# Minibinder variants against a YdeI/OmpD-associated protein

The target is a bacterial YdeI/OmpD-associated family protein.

Target sequence: MYPPGLKMVELAKETGTWDALNEVDNLIIPEDLKIAFRDRPNSEVNFQAFPPSVRRGILEWIFNAKRPETRKKRIMETAELAKDNIRANQFR

Starting binder: SPEMRAQLERQKRLLDFILEEKDDPDVLSSIIFLFENRVEDIIENAREEAEETEDEEERERIIRDARIMLIMSRKIYREAFIKYLNQ

Folding the sequences together gives this model.
Amino acid sequence: MYPPGLKMVELAKETGTWDALNEVDNLIIPEDLKIAFRDRPNSEVNFQAFPPSVRRGILEWIFNAKRPETRKKRIMETAELAKDNIRANQFR
Amino acid sequence: SPEMRAQLERQKRLLDFILEEKDDPDVLSSIIFLFENRVEDIIENAREEAEETEDEEERERIIRDARIMLIMSRKIYREAFIKYLNQ
């Protein structure tokens, strides 16, 4: 017998409901991006000051990278541009 | 497939949150860039997978699934754009 909480998680994942609930908070900065920010002064502060729509777009862009090397490139670009208060994955 | 449905639901949810941002000056541009990035990723991922696949029947499936994702993603983003214009 599954614990009730675990069973609900498995059912939500099968129906797609769990993925939708978890991604509601996609303003969470993943750990590898946090590490990249730590190496670049002012980058995280500038990123957090971007409008919520911009932050969601950048985080989604990073999330959608299928290959690890693509993800790493997107993370490094995000952090390097944020250091200069520039938004990755946009024209401006 | 379950993976395709999950990705489409994620796109819908993200767009709903972006459209709910009332004092955000970049909602429209963010919707546009999200769509452009999604299309680019779908096409590039399908191209790379098809190039690595020798079985012709499986290559045709990869391309067909990418077309379905493009069509469904376009519908989702069109709906978001219409909602934006009606605000």

All structures and binding outcomes here are computed predictions, not measurements.

## Methionine in place of Gln11, aspartate in place of Asn45 and Glu49

Problem: Do these binder mutations improve or worsen predicted binding?

Solution: They improve it, and the variant becomes the baseline. On helix 2, Glu49 had no steady contact, whereas Asp49 forms salt bridges with the target's Lys66 and Arg67. Asp45 packs against Lys66 as asparagine did, and position 11 stays out of contact. Charge pairing plausibly helps, though no mutation is tested alone.

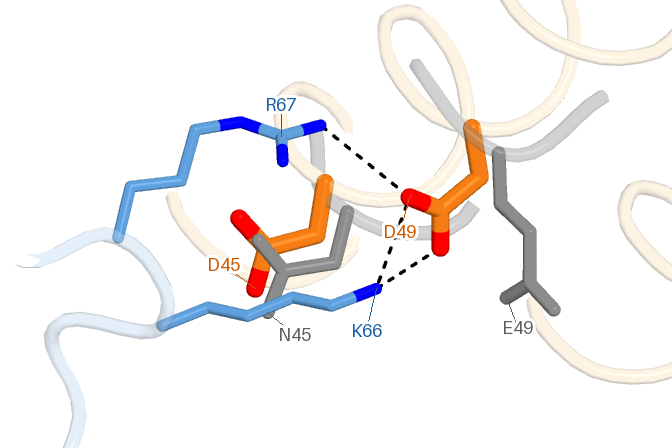
Asp45 and Asp49 near Lys66 and Arg67, with old side chains gray, new ones orange and target residues blue. Here and below, any dashes link polar atoms that lie close in one sampled model; the text counts only contacts that most of the models share.

## Isoleucine in place of Phe17, arginine in place of Leu85

Problem: Does this variant represent an improvement in predicted binding?

Solution: No, a large regression, with no reliable pose. Phe17, on helix 1, lay against the target's Arg56, while Leu85, on helix 3, made no steady target contact. Either altered packing or a charge disturbing the binder's fold could be responsible.

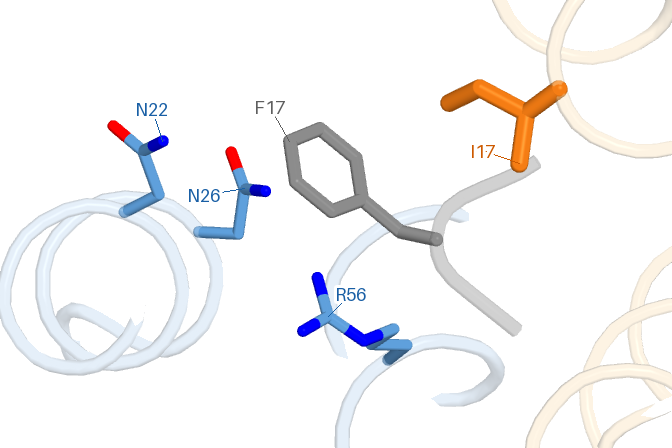
Ile17 overlaid on the baseline pose, near the target's Asn22, Asn26 and Arg56.

## Aspartate in place of Glu48

Problem: Is binding predicted to be tighter or looser?

Solution: Neither, really, so the baseline stands. The shorter acid keeps both the packing and the salt bridge with the target's Arg67, suggesting that length matters little here.

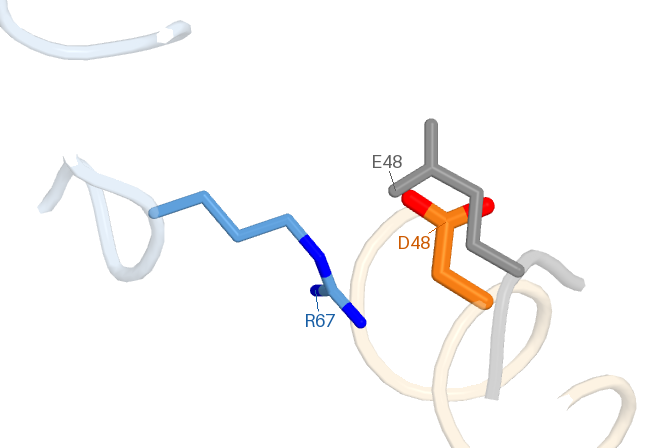
Asp48 beside the target's Arg67.

## Tyrosine in place of Phe17, arginine in place of Glu21

Problem: Is predicted binding preserved?

Solution: No, it is greatly reduced, and the binder cannot be confidently placed. Glu21, in the loop after helix 1, touched the target's Pro52 and paired with Arg56. Arginine would bring like charges together, although tyrosine's added hydroxyl may also contribute.

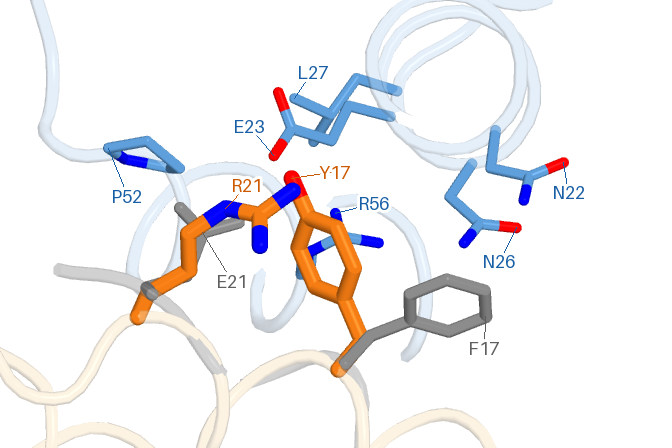
Tyr17 and Arg21 overlaid on the baseline pose, near target residues including Pro52 and Arg56.

## Alanine in place of Ser30, tyrosine in place of Glu36 and Arg38

Problem: Do these helix 2 mutations improve or worsen modelled binding?

Solution: They worsen it sharply, leaving the pose uncertain. Ser30 hydrogen-bonded to the side chain and backbone of the target's Ser53, which alanine's methyl cannot do. Glu36 and Arg38 only grazed the target's Phe91 and Asn64, but bulky rings there could also interfere.

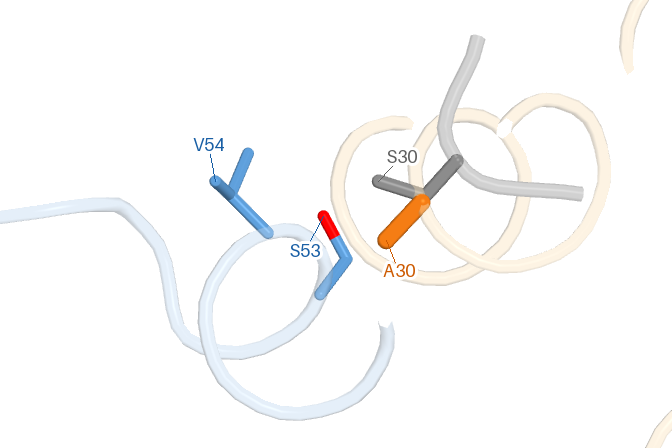
Ala30 overlaid on the baseline pose, near the target's Ser53 and Val54.

## Glutamine in place of Arg10, valine in place of Phe33, aspartate in place of Glu36

Problem: Is this variant a predicted improvement?

Solution: No, a major regression. Gln10, on helix 1, packs against the target's Leu21 and Phe63 but loses arginine's salt bridge to Glu60. Val33 touches the target's Asn89 instead of Gln90 and Phe91, and Asp36 makes no steady contact. Both lost charge and lost aromatic surface may count.

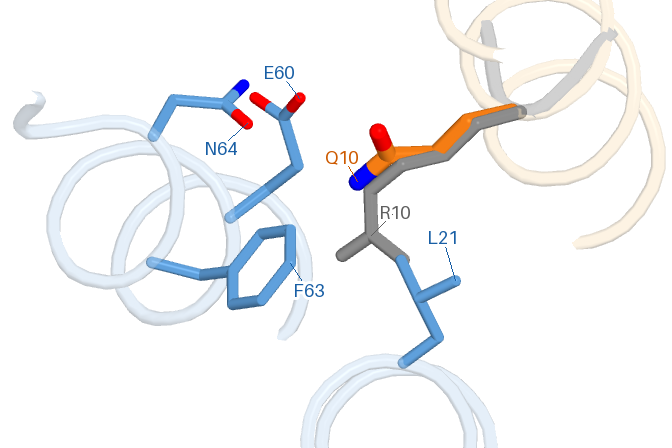
Gln10 near the target's Leu21, Glu60 and Phe63, with the old binder overlaid on the new pose.

## Tryptophan in place of Arg10 and Phe33

Problem: Tighter or looser predicted binding after these mutations?

Solution: Much looser, with no dependable pose. Trp10 cannot form the salt bridge to the target's Glu60, and Trp33 may be too large where phenylalanine met Gln90 and Phe91. Their effects cannot be separated.

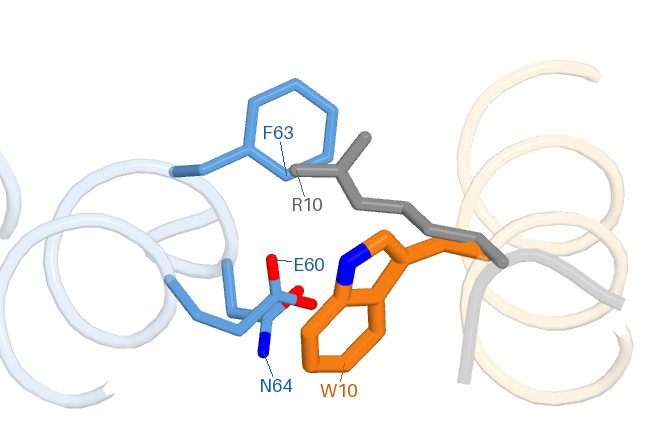
Trp10 overlaid on the baseline pose, near the target's Glu60, Phe63 and Asn64.

## Isoleucine in place of Phe17

Problem: Is modelled binding preserved with this mutation alone?

Solution: Preserved and improved, making this the new baseline. Ile17 keeps the contact with the target's Arg56 and adds Asp25, although the binder's Ile18 slips off Arg56. A compact, branched side chain seems to fit better. The earlier setback with Ile17 therefore points to Arg85, or to the combination.

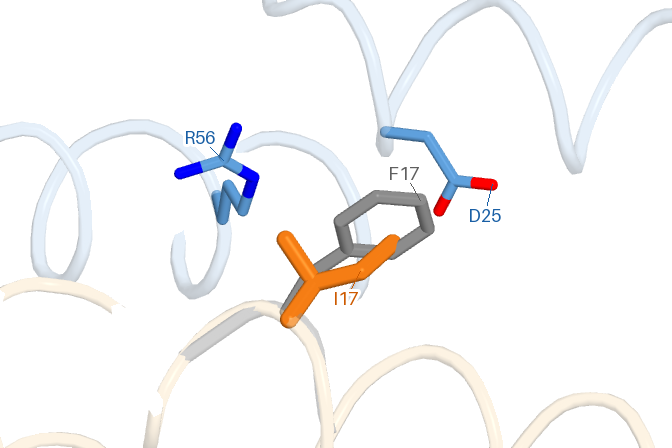
Ile17 near the target's Asp25 and Arg56, with the old binder overlaid on the new pose.

## Leucine in place of Glu48

Problem: Does this mutation improve or worsen predicted binding?

Solution: Neither; it looks neutral and is not kept. Leucine gives up the salt bridge but still rests against the target's Arg67, so charge at position 48 appears dispensable.

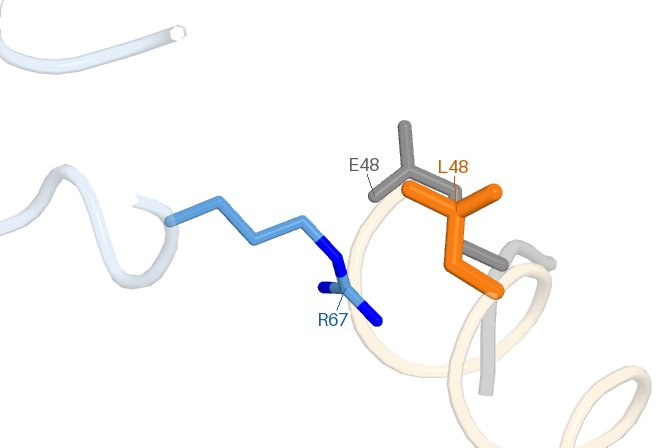
Leu48 beside the target's Arg67.

## Tyrosine in place of Ser30, isoleucine in place of Asn37, asparagine in place of Asp45

Problem: Does this variant improve on the baseline's predicted binding?

Solution: No, it falls far behind, and no convincing pose emerges. Tyrosine probably crowds the spot where Ser30 bonded to the target's Ser53. Asn37 packed on the target's Trp61 and hydrogen-bonded to Asn89, a bond isoleucine cannot make. Asn45 also removes a negative charge beside the target's Lys66.

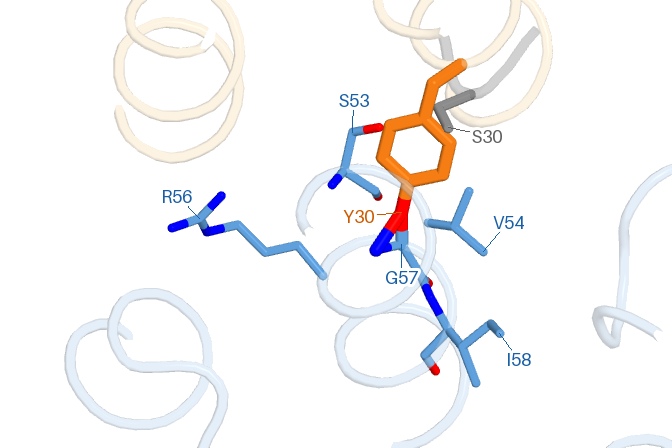
Tyr30 near the target's Ser53, Val54, Arg56, Gly57 and Ile58.

## Asparagine in place of Asp16, threonine in place of Ile32

Problem: Is binding expected to be tighter or looser?

Solution: Tighter, and both mutations join the baseline. Neither position steadily touches the target, before or after. Elsewhere, Arg10 gains a hydrogen bond to the backbone of the target's Leu21, and Leu14 and Ile18 gain contact with its Asp25 and Ser53, while some other packing is lost. The benefit seems indirect, and its cause is unclear.

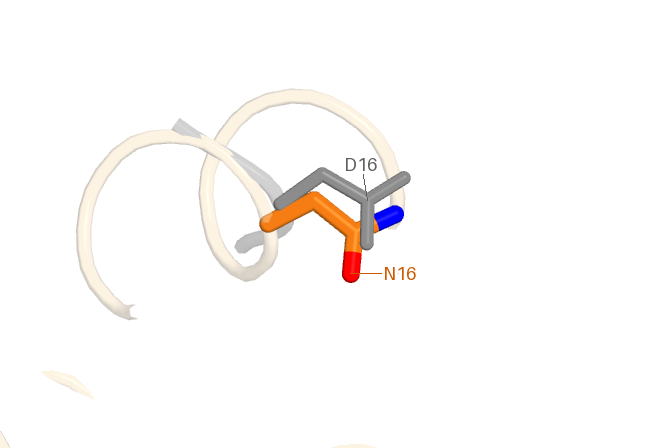
Asn16, with no target residue close enough to draw.

## Valine in place of Ala50

Problem: Does this variant preserve predicted binding?

Solution: Yes, essentially, and the baseline is unchanged. Neither side chain at this helix 2 position has a steady target contact, which may explain the tolerance.

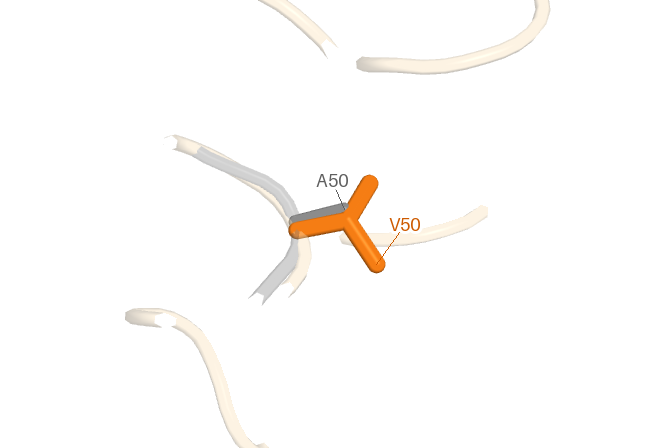
Val50, with the old binder overlaid on the new pose and no target residue nearby.

## Proline in place of Arg10, alanine in place of Asp49

Problem: Do these mutations improve or worsen computed binding?

Solution: They worsen it greatly. Pro10 touches only the target's Leu21, losing arginine's hydrogen bond there, its Glu60 salt bridge and its Phe63 packing. Proline may also distort helix 1. Ala49 drops the salt bridge to the target's Lys66. New pairings of the binder's Asp45 with Lys66 and Glu36 with Arg92 apparently cannot compensate.

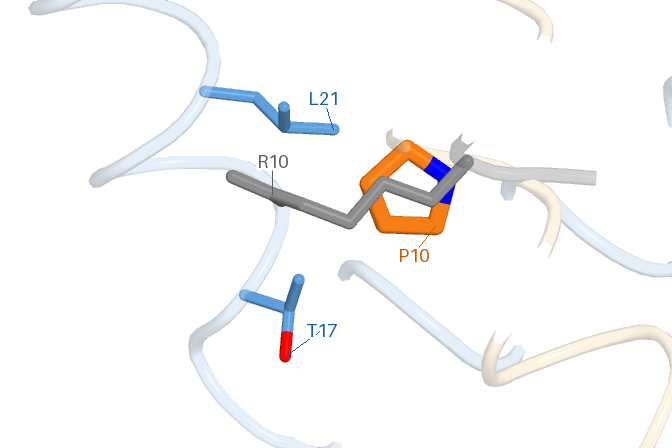
Pro10 near the target's Thr17 and Leu21, with the old binder overlaid on the new pose.

## Glutamate in place of Leu34

Problem: Does this variant represent a predicted improvement?

Solution: No, a steep regression, without a trustworthy pose. Leu34, on helix 2, packed against the target's Glu60. Glutamate likely swaps that nonpolar contact for repulsion between acids, and this time a single mutation accounts for the result.

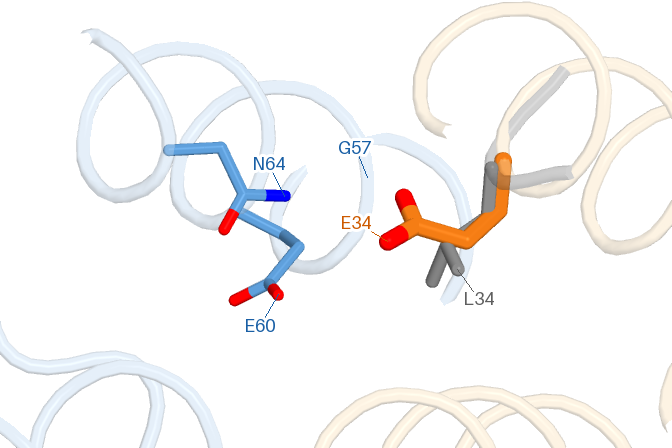
Glu34 overlaid on the baseline pose, near the target's Gly57, Glu60 and Asn64.

## Glutamate in place of Leu14, isoleucine in place of Asn37, glutamate in place of Asp49

Problem: Tighter or looser binding in the prediction?

Solution: Far looser, and the pose shifts. Leu14 nestled among the target's Val24, Asp25, Arg56 and Glu60, whereas Glu14 bonds with Ser53 and Arg56, perhaps repelled by the acids. Ile37 keeps contact with the target's Trp61 and adds Gly57 and Ile58, but loses hydrogen bonds to Asn89 and Arg92. Glu49 loses the bridge to the target's Lys66. New contacts need not mean a better fit.

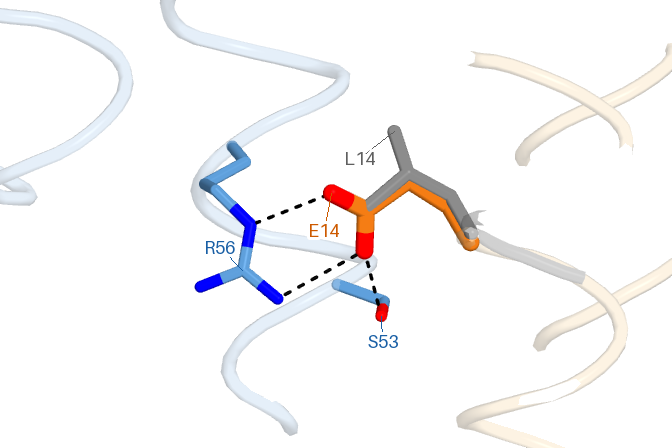
Glu14 near the target's Ser53 and Arg56, with the old binder overlaid on the new pose.

## Serine in place of Gln7, leucine in place of Glu48

Problem: Is predicted binding preserved in this variant?

Solution: Preserved and improved, so it becomes the baseline. Leu48 again keeps only the packing against the target's Arg67, but now the binder's Asp45 forms a salt bridge with that arginine. Position 7 makes no steady contact either way. Since Leu48 alone was neutral on an earlier baseline, the gain may depend on Ser7 or the intervening mutations.

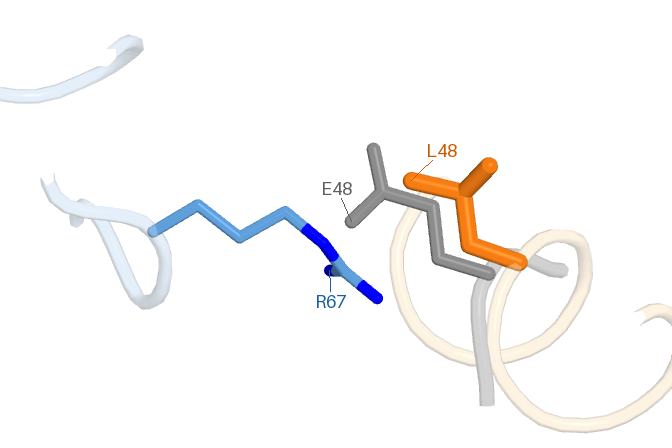
Leu48 beside the target's Arg67.

## Arginine in place of Glu21, asparagine in place of Asp24

Problem: Do these loop mutations improve or worsen predicted binding?

Solution: They worsen it severely, and the pose is unresolved. Glu21 paired with the target's Arg56, and Asp24 hydrogen-bonded to its Ser53. Both variants carrying Arg21 fare badly, consistent with repulsion, though neither isolates it.

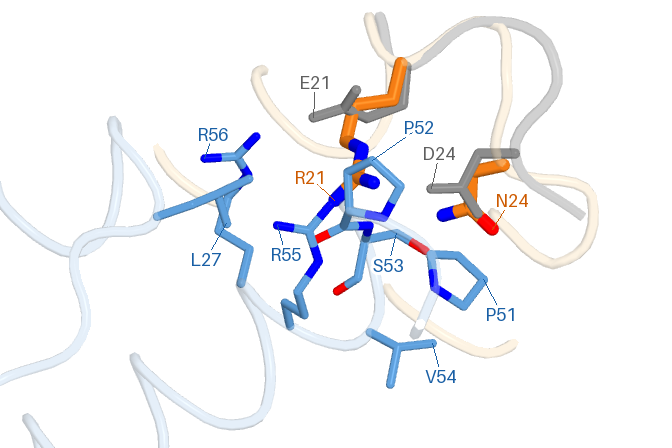
Arg21 and Asn24 overlaid on the baseline pose, near target residues including Pro52, Ser53 and Arg56.

## What the predictions favor

The best design carries Ser7, Met11, Asn16, Ile17, Thr32, Asp45, Leu48 and Asp49. Its interface is confidently modelled, and its predicted binding is far better than the starting binder's.

Final binder: SPEMRASLERMKRLLNIILEEKDDPDVLSSITFLFENRVEDIIEDARLDAEETEDEEERERIIRDARIMLIMSRKIYREAFIKYLNQ

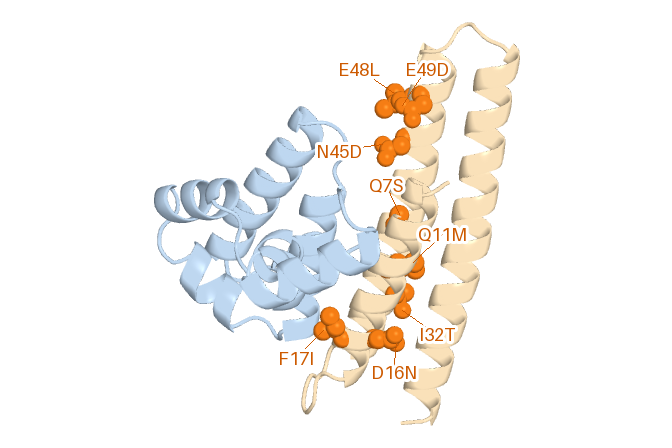
The final complex, with the target pale blue, the binder pale orange and mutated side chains as orange spheres.

On helix 1, the predictions favor arginine at positions 10 and 13, opposite the target's Glu60 and Asp25, with aliphatic packing from Leu14, Ile17 and Ile18. In the loop, they favor acids: Glu21, Asp24 and Asp26 meet the target's Arg56, Ser53 and Arg87, respectively.

On helix 2, they favor small, polar Ser30 against the target's Ser53, aromatic Phe33 against Gln90, nonpolar Leu34 against Glu60, and Asn37 to touch Trp61 and hydrogen-bond to Asn89. Farther along, the binder's Asp41, Asp45, Asp49 and Glu52 complement the target's basic Arg74, Lys66 and Arg67. Position 48 accepts either an acid or leucine.

The clearest thing to avoid is glutamate at position 34. Mutations tested only in combination also argue against replacing Arg10, Ser30 or Asn37, or introducing an acid at position 14 or arginine at 21 or 85.